How does a small helical protein hold a surface that is greasy in some places and charged in others? Leucines and isoleucines reward oily side chains that fit them and penalize buried charge left without a partner. Nearby acidic residues invite a positive charge or a hydrogen bond, and an exposed loop offers its backbone to any polar group that can reach it. A binder has to meet all of these demands at once.

The target is a (2Fe-2S)-binding protein from Pseudomonadota, and the sequence shown may be only one of its domains. Structures and outcomes alike are computed from modelled interfaces; none is measured by experiment, so whether any design really binds is unknown.

Target sequence: MPRRIKLQFNGCPVQCDVADHTTLAELIRDGLGAMGTKVACNQAACGACTVVLDDEAVFACHTLAAQADGGVLQTIEGLASGGTLHPLQQAFIEHDALQCGFCTPGMLMTLKASFDAGVPADRDRIARAISGNICRCGAYPSILDAACDAFAQRA

Starting binder sequence: MEKLNLFYKTAKEILEFARKELKKFIKDEKELDKLIKELAALFLAGYFPPGIKYENNPAFSESFKKKVKIIIEEDKNGDNYLILLPKN

Computed backbone of the complex, before any changes:
């Protein structure tokens, strides 16, 4: 039996009917049409599906959509606002921190959670923060360079 | 009609191509800057891989969708080409 949930999706209130077993990734991609959230392993092992729910980075493939009821959900589509790129997005472009781009949305959302939490602009600390995000194209050095630059730009 | 082979292109190269092509039909520099930033955000969201349909993508602003047609063509070798056209 579907249930009605309400949440803030990238700053916009939405209502969705979800089954008890619907994952947050399924809601985001199939229900909300937001295809920037990628699913690779579907086993909470690679981080490609990472989104921010209530200020926490979560694996959307192993989070139930019903758990987002009453919550604040942010995906890669909401990272830029008002025609302005987030410092992380700008730094990713500047440092060429992506190749195929499949890992990039999850990587950026993991980094956004740490960015907002005030994690220091320290390469080892940032590397630990993204340890759950796998990039098979081997872009980690550039990702860490970009993240350090963006984190340093915070006040 | 100009097109860019996406193979081995950096984000900077893709955005430089996009600015050059959009400038042909987007004359307001502030609007052009905004559209380029939207395209950059979509590139970082992985919206350019083969098989992603642009026209129904909620990540684009309504202004972008009304002014720009994005086409991804695959050739016989599996290479993907970016084409940016005005909507009339």
């Amino acid at each position: 039996m579907p249930r009605r949930i309400k949440l803030q999706f990238n700053g916009c209130p939405v209502q969705c009917d979800v089954a008890d077993h619907t994952t947050l990734a399924e809601l985001i991609r199939d229900g909300l049409g937001a295809m920037g959230t990628k699913v690779a392993c579907n086993q909470a092992a690679c981080g490609a599906c990472t989104v921010v729910l209530d200020d926490e980075a979560v694996f959307a493939c192993h989070t139930l959509a019903a758990q987002a009821d009453g919550g604040v959900l942010q995906t890669i589509e909401g990272l830029a606002s008002g025609g302005t790129l987030h410092p992380l997005q700008q730094a990713f472009i500047e440092h060429d921190a992506l190749q195929c781009g499949f890992c990039t949305p999850g990587m950026l959302m993991t980094l956004k959670a740490s960015f907002d939490a005030g994690v220091p602009a320290d390469r080892d600390r940032i590397a630990r923060a993204i340890s759950g995000n796998i990039c098979r194209c081997g872009a980690y050095p550039s990702i860490l360079d970009a993240a350090c630059d963006a984190f340093a730009q915070r006040a | 009609m100009e097109k860019l082979n996406l193979f081995y292109k950096t984000a900077k190269e893709i955005l430089e191509f996009a600015r050059k092509e959009l400038k042909k039909f987007i004359k307001d520099e502030k609007e052009l800057d905004k559209l380029i930033k939207e395209l950059a955000a979509l590139f970082l969201a992985g919206y350019f891989p083969p098989g992603i349909k642009y026209e129904n993508n909620p990540a684009f602003s309504e202004s972008f969708k009304k002014k720009v047609k994005i086409i991804i063509e695959e050739d016989k070798n599996g290479d993907n080409y970016l084409i940016l056209l005005p909507k009339n």

In the starting model, the binder's first helix lays Ala11 and Leu15 on the target's Ile93, while its Lys12 pairs with the target's Glu94. The second helix brings Lys37 and Ala40 to Leu85, Phe43 to Leu98, Leu44 to Gln89, Ile93 and Leu98, and Ala45 to Ile76. In the loop that follows, the binder's Tyr47 packs on Met35, Gly36 and Glu77 and hydrogen-bonds to them, with Pro58 and Ala59 close by on Gly33 and Glu77. This is the first working design. Each variant below is compared with the working design of its moment, and replaces it only if it scores above it.

Problem: What happens with L15F+L44T? In the binder, Leu15 packs on the target's Ile93, and Leu44 covers Gln89, Ile93 and Leu98.

Solution: The variant scores below the working design, which stays unchanged. Phe15 keeps Ile93, and Thr44 gains a hydrogen bond to Gln89 but gives up Leu98. Binder Lys12 also loses its hydrogen bond to the Glu94 backbone. The likely cost is oily contact traded for a polar one, though the two substitutions can't be separated.

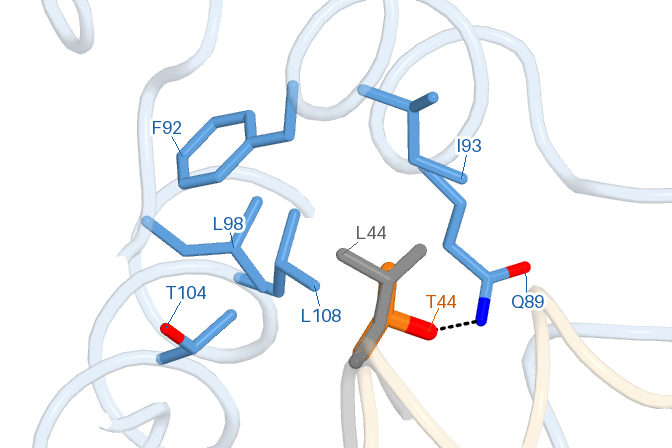
Close-up of L44T, with the old side chain in gray, the new one in orange and the target's Gln89, Ile93 and Leu98 among the residues in blue. In every panel, a dashed line is a polar contact in that particular model; the text counts only contacts that most of the models share.

Problem: Can K12N serve at the edge of the first helix? Binder Lys12 packs on the target's Glu94, forms a salt bridge with it and hydrogen-bonds to its backbone.

Solution: This single substitution scores far below the working design and is dropped. The model no longer places the binder with confidence, so no new contacts can be read. Asparagine carries no charge, and the lost attraction to Glu94 is a probable cause.

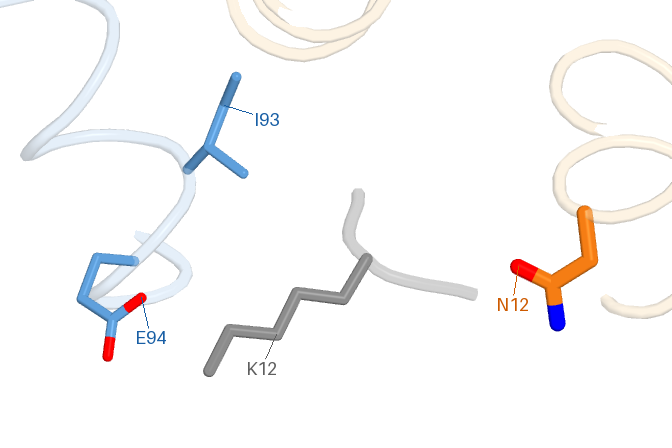
Close-up of K12N, laid onto the earlier design's pose, with the target's Ile93 and Glu94.

Problem: How does the second helix take A41I+F43N? Binder Ala41 only grazes the target's Ala80, Leu85 and Gln89, while Phe43 packs on Leu98.

Solution: The pair scores far below the working design, which is kept. Its placement is too uncertain to show what either new side chain touches. Asparagine is a poor replacement for an aromatic ring against a leucine, which may account for part of the drop; the share due to Ile41 is unknown.

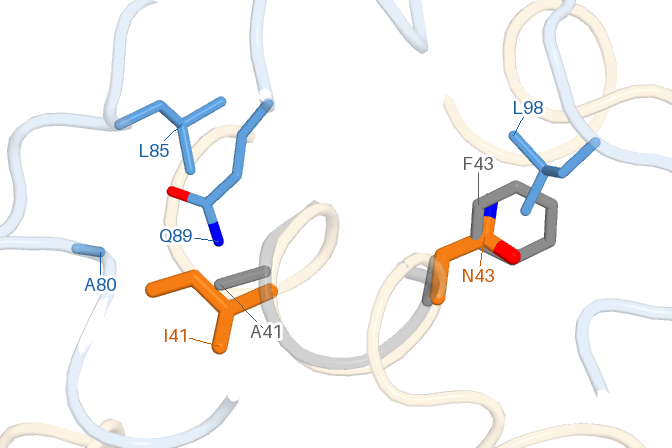
Close-up of A41I and F43N, with the target's Ala80, Leu85, Gln89 and Leu98.

Problem: What if one small residue shrinks and another grows, as in A41G+A59F? Binder Ala41 lightly touches the target's Ala80, Leu85 and Gln89, and Ala59 packs on Glu77.

Solution: Far below the working design is where this variant scores, so neither substitution is carried forward. The predicted pose is not reliable enough to describe. Glycine tends to loosen helices and phenylalanine is much bulkier than alanine; either could contribute, and nothing here tells them apart.

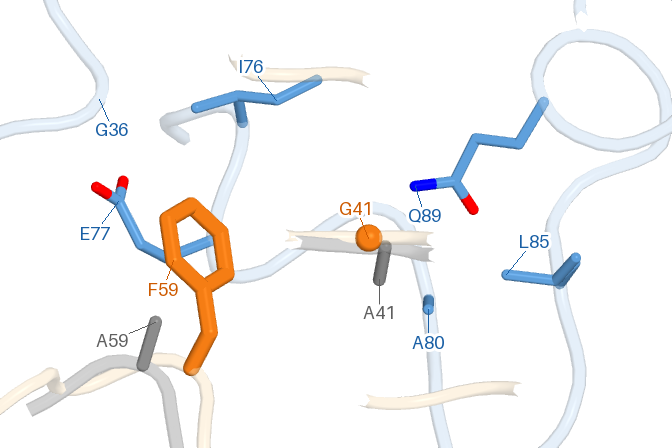
Close-up of A59F and A41G, laid onto the earlier design's pose, with the target's Ile76, Glu77, Ala80, Leu85 and Gln89 among the residues drawn.

Problem: Does L44F+P58R suit the site? Binder Leu44 sits on the target's Gln89, Ile93 and Leu98, and Pro58 packs on Gly33.

Solution: The variant scores far below the working design, and both original residues stay. No trustworthy arrangement emerges from the model. Phenylalanine is still oily but larger than leucine, so a size mismatch is possible, with Arg58 an equally open suspect.

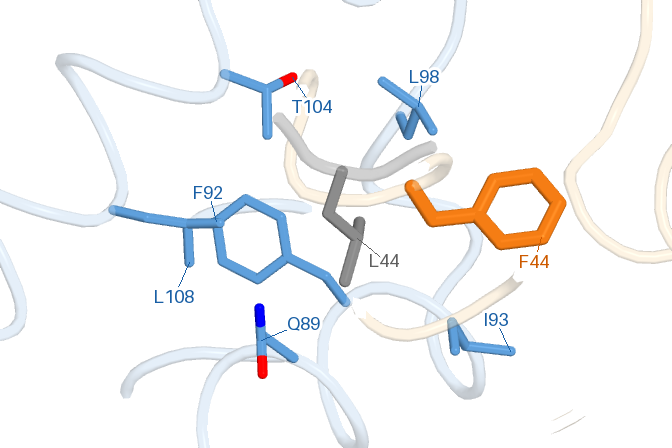
Close-up of L44F, with the target's Gln89, Phe92, Ile93 and Leu98 among the residues drawn.

Problem: Is a smaller oily residue enough at the same place, with L44V alone? The binder's leucine there spans the target's Gln89, Ile93 and Leu98.

Solution: It scores far below the working design, and Leu44 remains. The binder's position becomes uncertain, so the lost contacts can't be traced. Valine is shorter than leucine and may fill the space less well, but that alone hardly explains so large a fall.

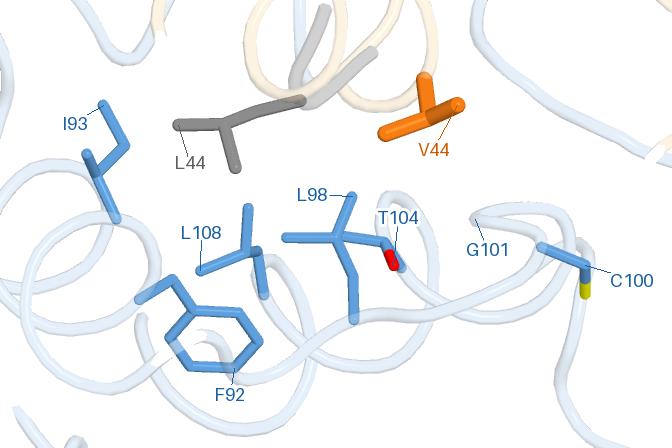
Close-up of L44V, with the target's Phe92, Ile93, Leu98 and Cys100 among the residues drawn.

Problem: What do Y8R+K37G change? Binder Tyr8 has no steady contact with the target, and Lys37 packs on the target's Leu85.

Solution: The variant scores above the working design and takes its place, carrying both substitutions forward. Arg8 still makes no steady contact, Gly37 only brushes Gly83 and Leu85, and binder Lys34 now packs on Gly82. These small shifts do not clearly explain the gain, and the two substitutions share the credit.

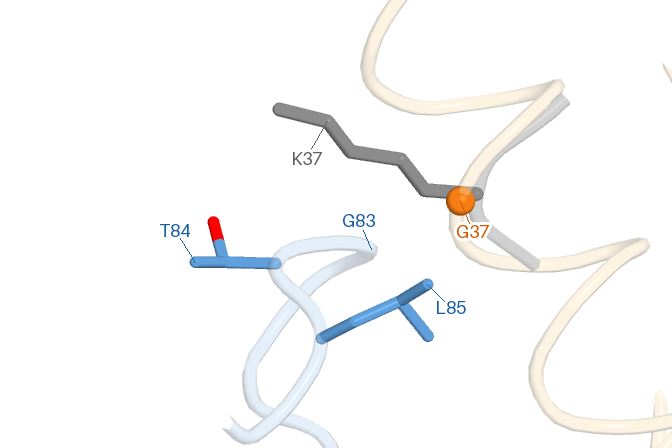
Close-up of K37G, with the target's Gly83, Thr84 and Leu85.

Problem: With Arg8 and Gly37 in place, how does L44Q+A45F fare? Binder Leu44 covers the target's Gln89, Ile93 and Leu98; Ala45 packs on Ile76, and its backbone hydrogen-bonds to Lys38.

Solution: It scores far below the working design, so Leu44 and Ala45 stay. The model loses its confident placement. Glutamine puts a polar group among oily neighbors while phenylalanine adds bulk beside Ile76, and both are plausible burdens.

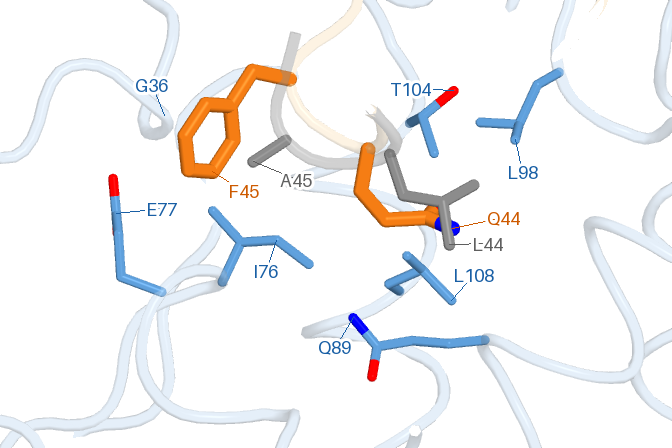
Close-up of L44Q and A45F, with the target's Ile76, Glu77, Gln89 and Leu98 among the residues drawn.

Problem: Can oily side chains replace both residues in K12V+A45I? Binder Lys12 packs on the target's Glu94 and forms a salt bridge with it, while Ala45 rests on Ile76 and its backbone hydrogen-bonds to Lys38.

Solution: The variant scores far below the working design and is set aside. Its contacts can't be read with any confidence. Valine cannot answer the charge of Glu94, a likely part of the loss, although the larger Ile45 may matter too.

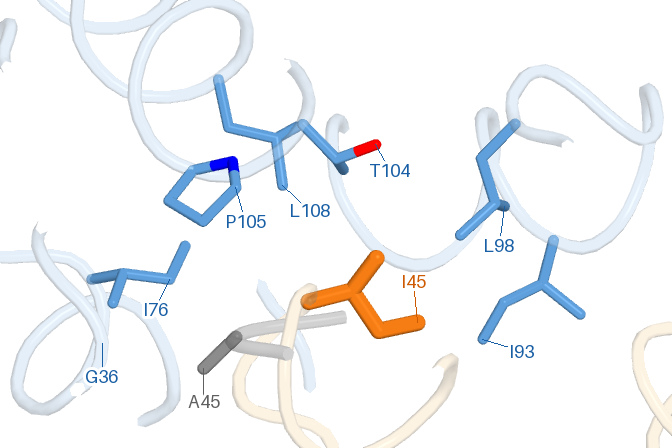
Close-up of A45I, with the target's Ile76, Ile93 and Leu98 among the residues drawn.

Problem: What about D33G+L44Y? Binder Asp33 merely grazes the target's Gly83, whereas Leu44 packs on Gln89, Ile93 and Leu98.

Solution: Here too the score lands far below the working design, and both substitutions are dropped. The pose is left unresolved. Tyrosine is larger than leucine and carries a polar hydroxyl, which may sit poorly in this oily setting; the effect of Gly33 is not isolated.

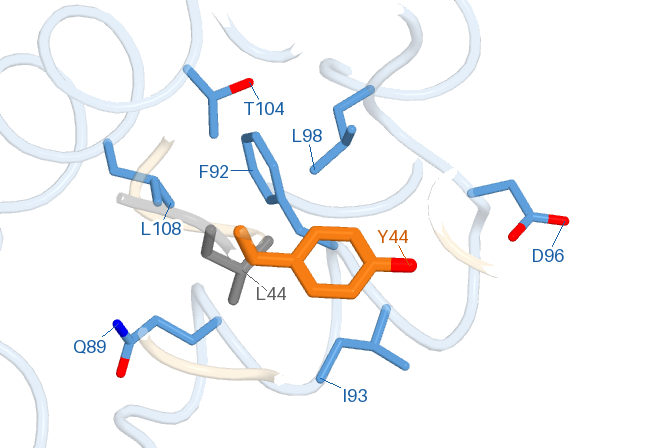
Close-up of L44Y, with the target's Gln89, Ile93, Asp96 and Leu98 among the residues drawn.

Problem: How do F43Y+A59S behave together? Binder Phe43 packs on the target's Leu98, and Ala59 has no steady contact in the current model.

Solution: The variant scores above the working design and replaces it, with both substitutions kept. Tyr43 still packs on Leu98, while Ser59 hydrogen-bonds to Asn10 and packs on Glu77. Nearby, binder Asn57 now packs on Glu77 and Pro58 on Phe9. Serine's small polar side chain probably suits these polar neighbors, but the pair shares the gain.

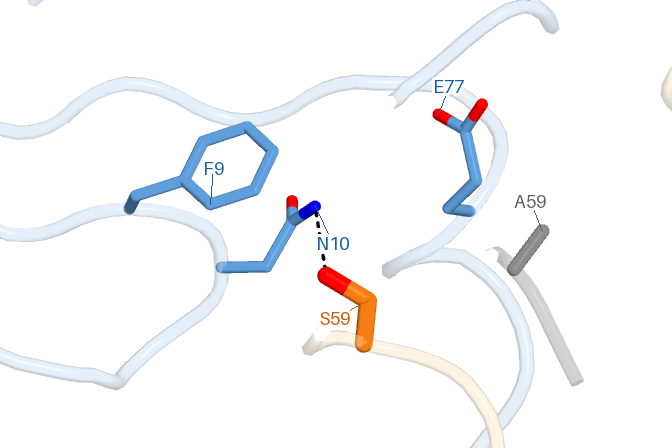
Close-up of A59S, with the old binder laid onto the new pose and the target's Phe9, Asn10 and Glu77.

Problem: Can K12H+G46W add aromatic contact? Binder Lys12 packs on the target's Ile93 and Glu94, with a salt bridge and a backbone hydrogen bond to Glu94. Gly46 offers only its own backbone, hydrogen-bonded to Lys38.

Solution: It scores far below the working design, which stays. The model does show Trp46 packing on Lys38, Cys100 and Gly101 and hydrogen-bonding to the Cys100 backbone. His12 still packs on Ile93 and Glu94 but loses both polar links to Glu94, a probable cost that the added contacts do not offset.

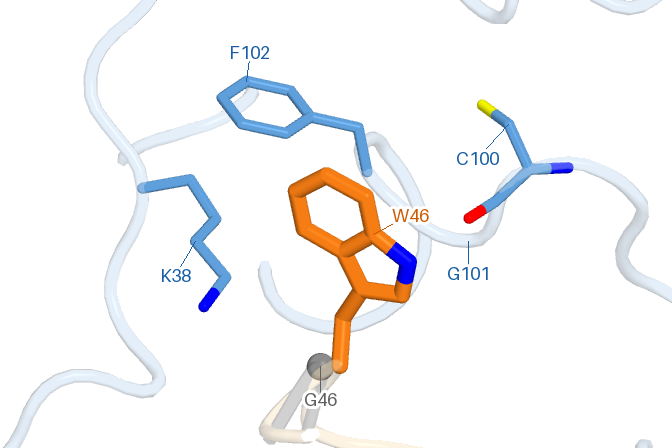
Close-up of G46W, with the target's Lys38, Cys100, Gly101 and Phe102.

Problem: What follows from A40E+N57R, one new acid and one new base? Binder Ala40 packs on the target's Leu85; Asn57 packs on Ala34 and Glu77 and hydrogen-bonds to Glu77.

Solution: The variant scores far below the working design, and neither substitution is retained. No dependable pose remains to inspect. A charged glutamate is a poor match for Leu85, which may be part of the trouble, but Arg57 arrives with it and can't be cleared.

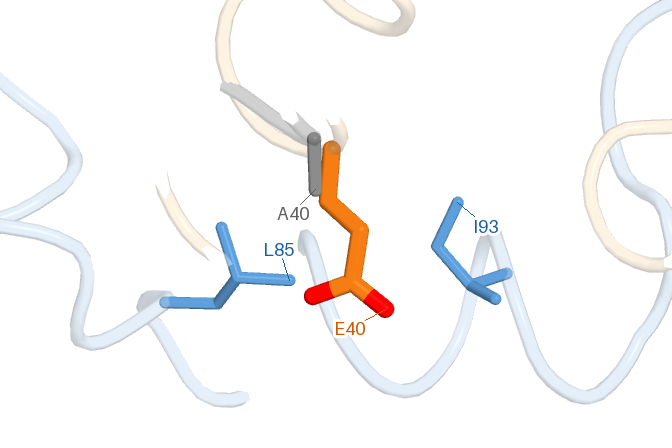
Close-up of A40E, with the target's Leu85 and Ile93.

Problem: Does F60I, on its own, matter in the loop? Binder Phe60 packs on the target's Glu77.

Solution: It scores above the working design and becomes part of it. Ile60 makes no steady contact with the target, so the gain comes with a contact lost rather than won. The contacts don't explain it.

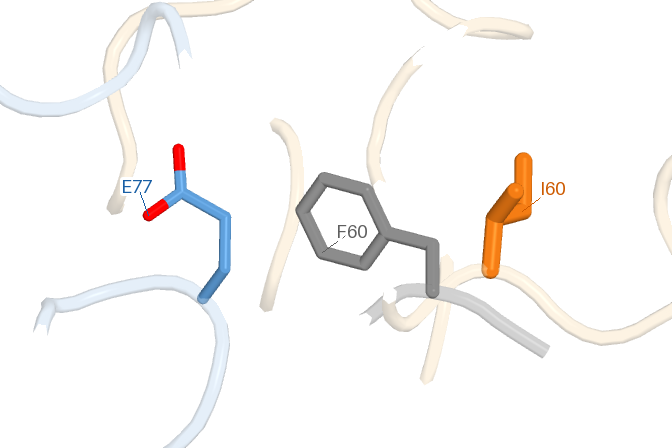
Close-up of F60I, with the target's Glu77.

Problem: Could an acid work in the second helix, with L44D alone? Binder Leu44 still packs on the target's Gln89, Ile93 and Leu98.

Solution: The score falls far below the working design, and leucine stays. Asp44 hydrogen-bonds to Gln89 and packs on Gln89 and Leu98, but Ile93 is lost. The backbone of binder Ala45 gains a hydrogen bond to Lys38. A negative charge among oily residues is the likely penalty, outweighing the new polar links.

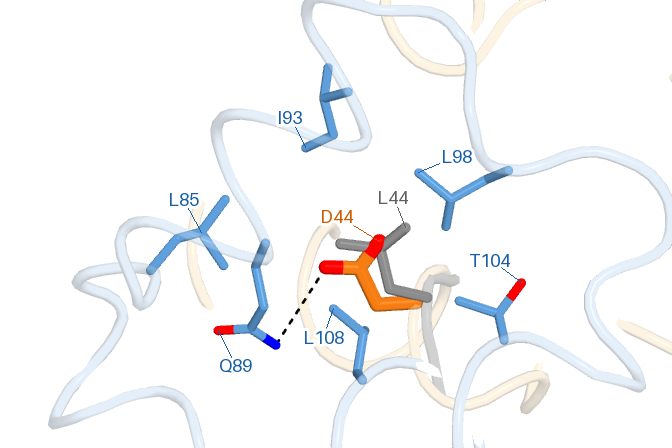
Close-up of L44D, with the target's Leu85, Gln89, Ile93 and Leu98 among the residues drawn.

Problem: Is there room for A41V+I52Y? Binder Ala41 only skims the target's Ala80, Leu85 and Gln89, and Ile52 packs on Met35.

Solution: The pair scores far below the working design and is not adopted. Val41 and Tyr52 touch the same target residues as before, and Ala45's backbone gains a hydrogen bond to Lys38. Yet binder Asn57 loses Glu77 and Pro58 loses Phe9. The added bulk may disturb the loop, but the contacts explain the size of the drop only in part.

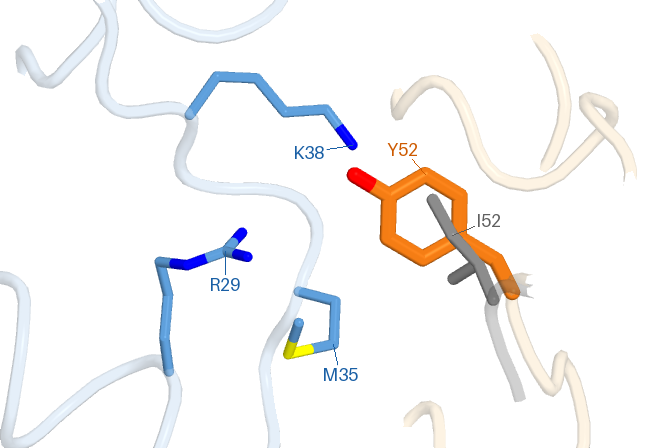
Close-up of I52Y, with the target's Arg29, Met35 and Lys38.

The best design overall is therefore the start with Y8R+K37G, F43Y+A59S and F60I, and it scores far above the start.

Final binder sequence: MEKLNLFRKTAKEILEFARKELKKFIKDEKELDKLIGELAALYLAGYFPPGIKYENNPSISESFKKKVKIIIEEDKNGDNYLILLPKN

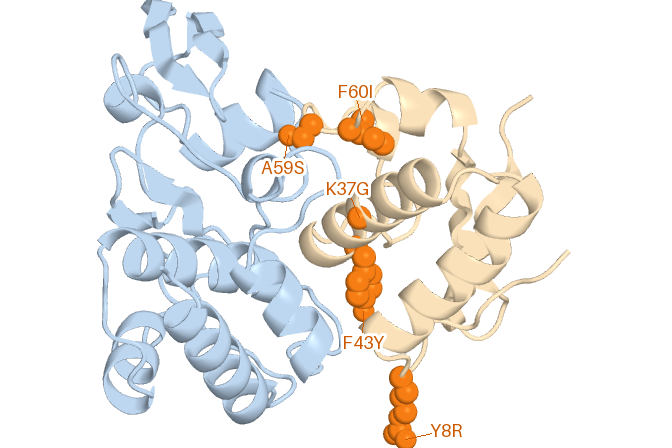
The whole final complex, with the target in pale blue, the binder in pale orange and the side chains that differ from the start as orange spheres.

What does this target want from a binder? The predictions most clearly favor leucine at binder position 44, against Gln89, Ile93 and Leu98. Valine and aspartate each score far below it alone, and threonine, phenylalanine, glutamine and tyrosine also score below it, though always with a partner substitution. Position 12 favors lysine facing Glu94: asparagine fails to match it alone, and valine and histidine do so in pairs.

Around these, the evidence is softer. Position 43 favors an aromatic residue on Leu98, with tyrosine in the best design and asparagine scoring poorly in a pair. Positions 40, 41 and 45 appear to favor the small alanine near Leu85 and Ile76, and position 46 glycine, but every test there includes a second substitution. In the loop, small polar Ser59 beside Glu77 accompanies a gain, whereas bulky Phe59 accompanies a loss. Isoleucine at 60 is favored over phenylalanine for reasons the contacts don't show. Binder Tyr47, which holds Met35, Gly36 and Glu77 in the final model, is never varied, so its importance is only inferred.

The predictions therefore advise against placing charge or extra polarity in the oily patch, removing the positive charge opposite Glu94, or adding bulk where the second helix sits close. They also caution that a new contact is not a gain in itself: Trp46 and Asp44 both make new ones and still score far below.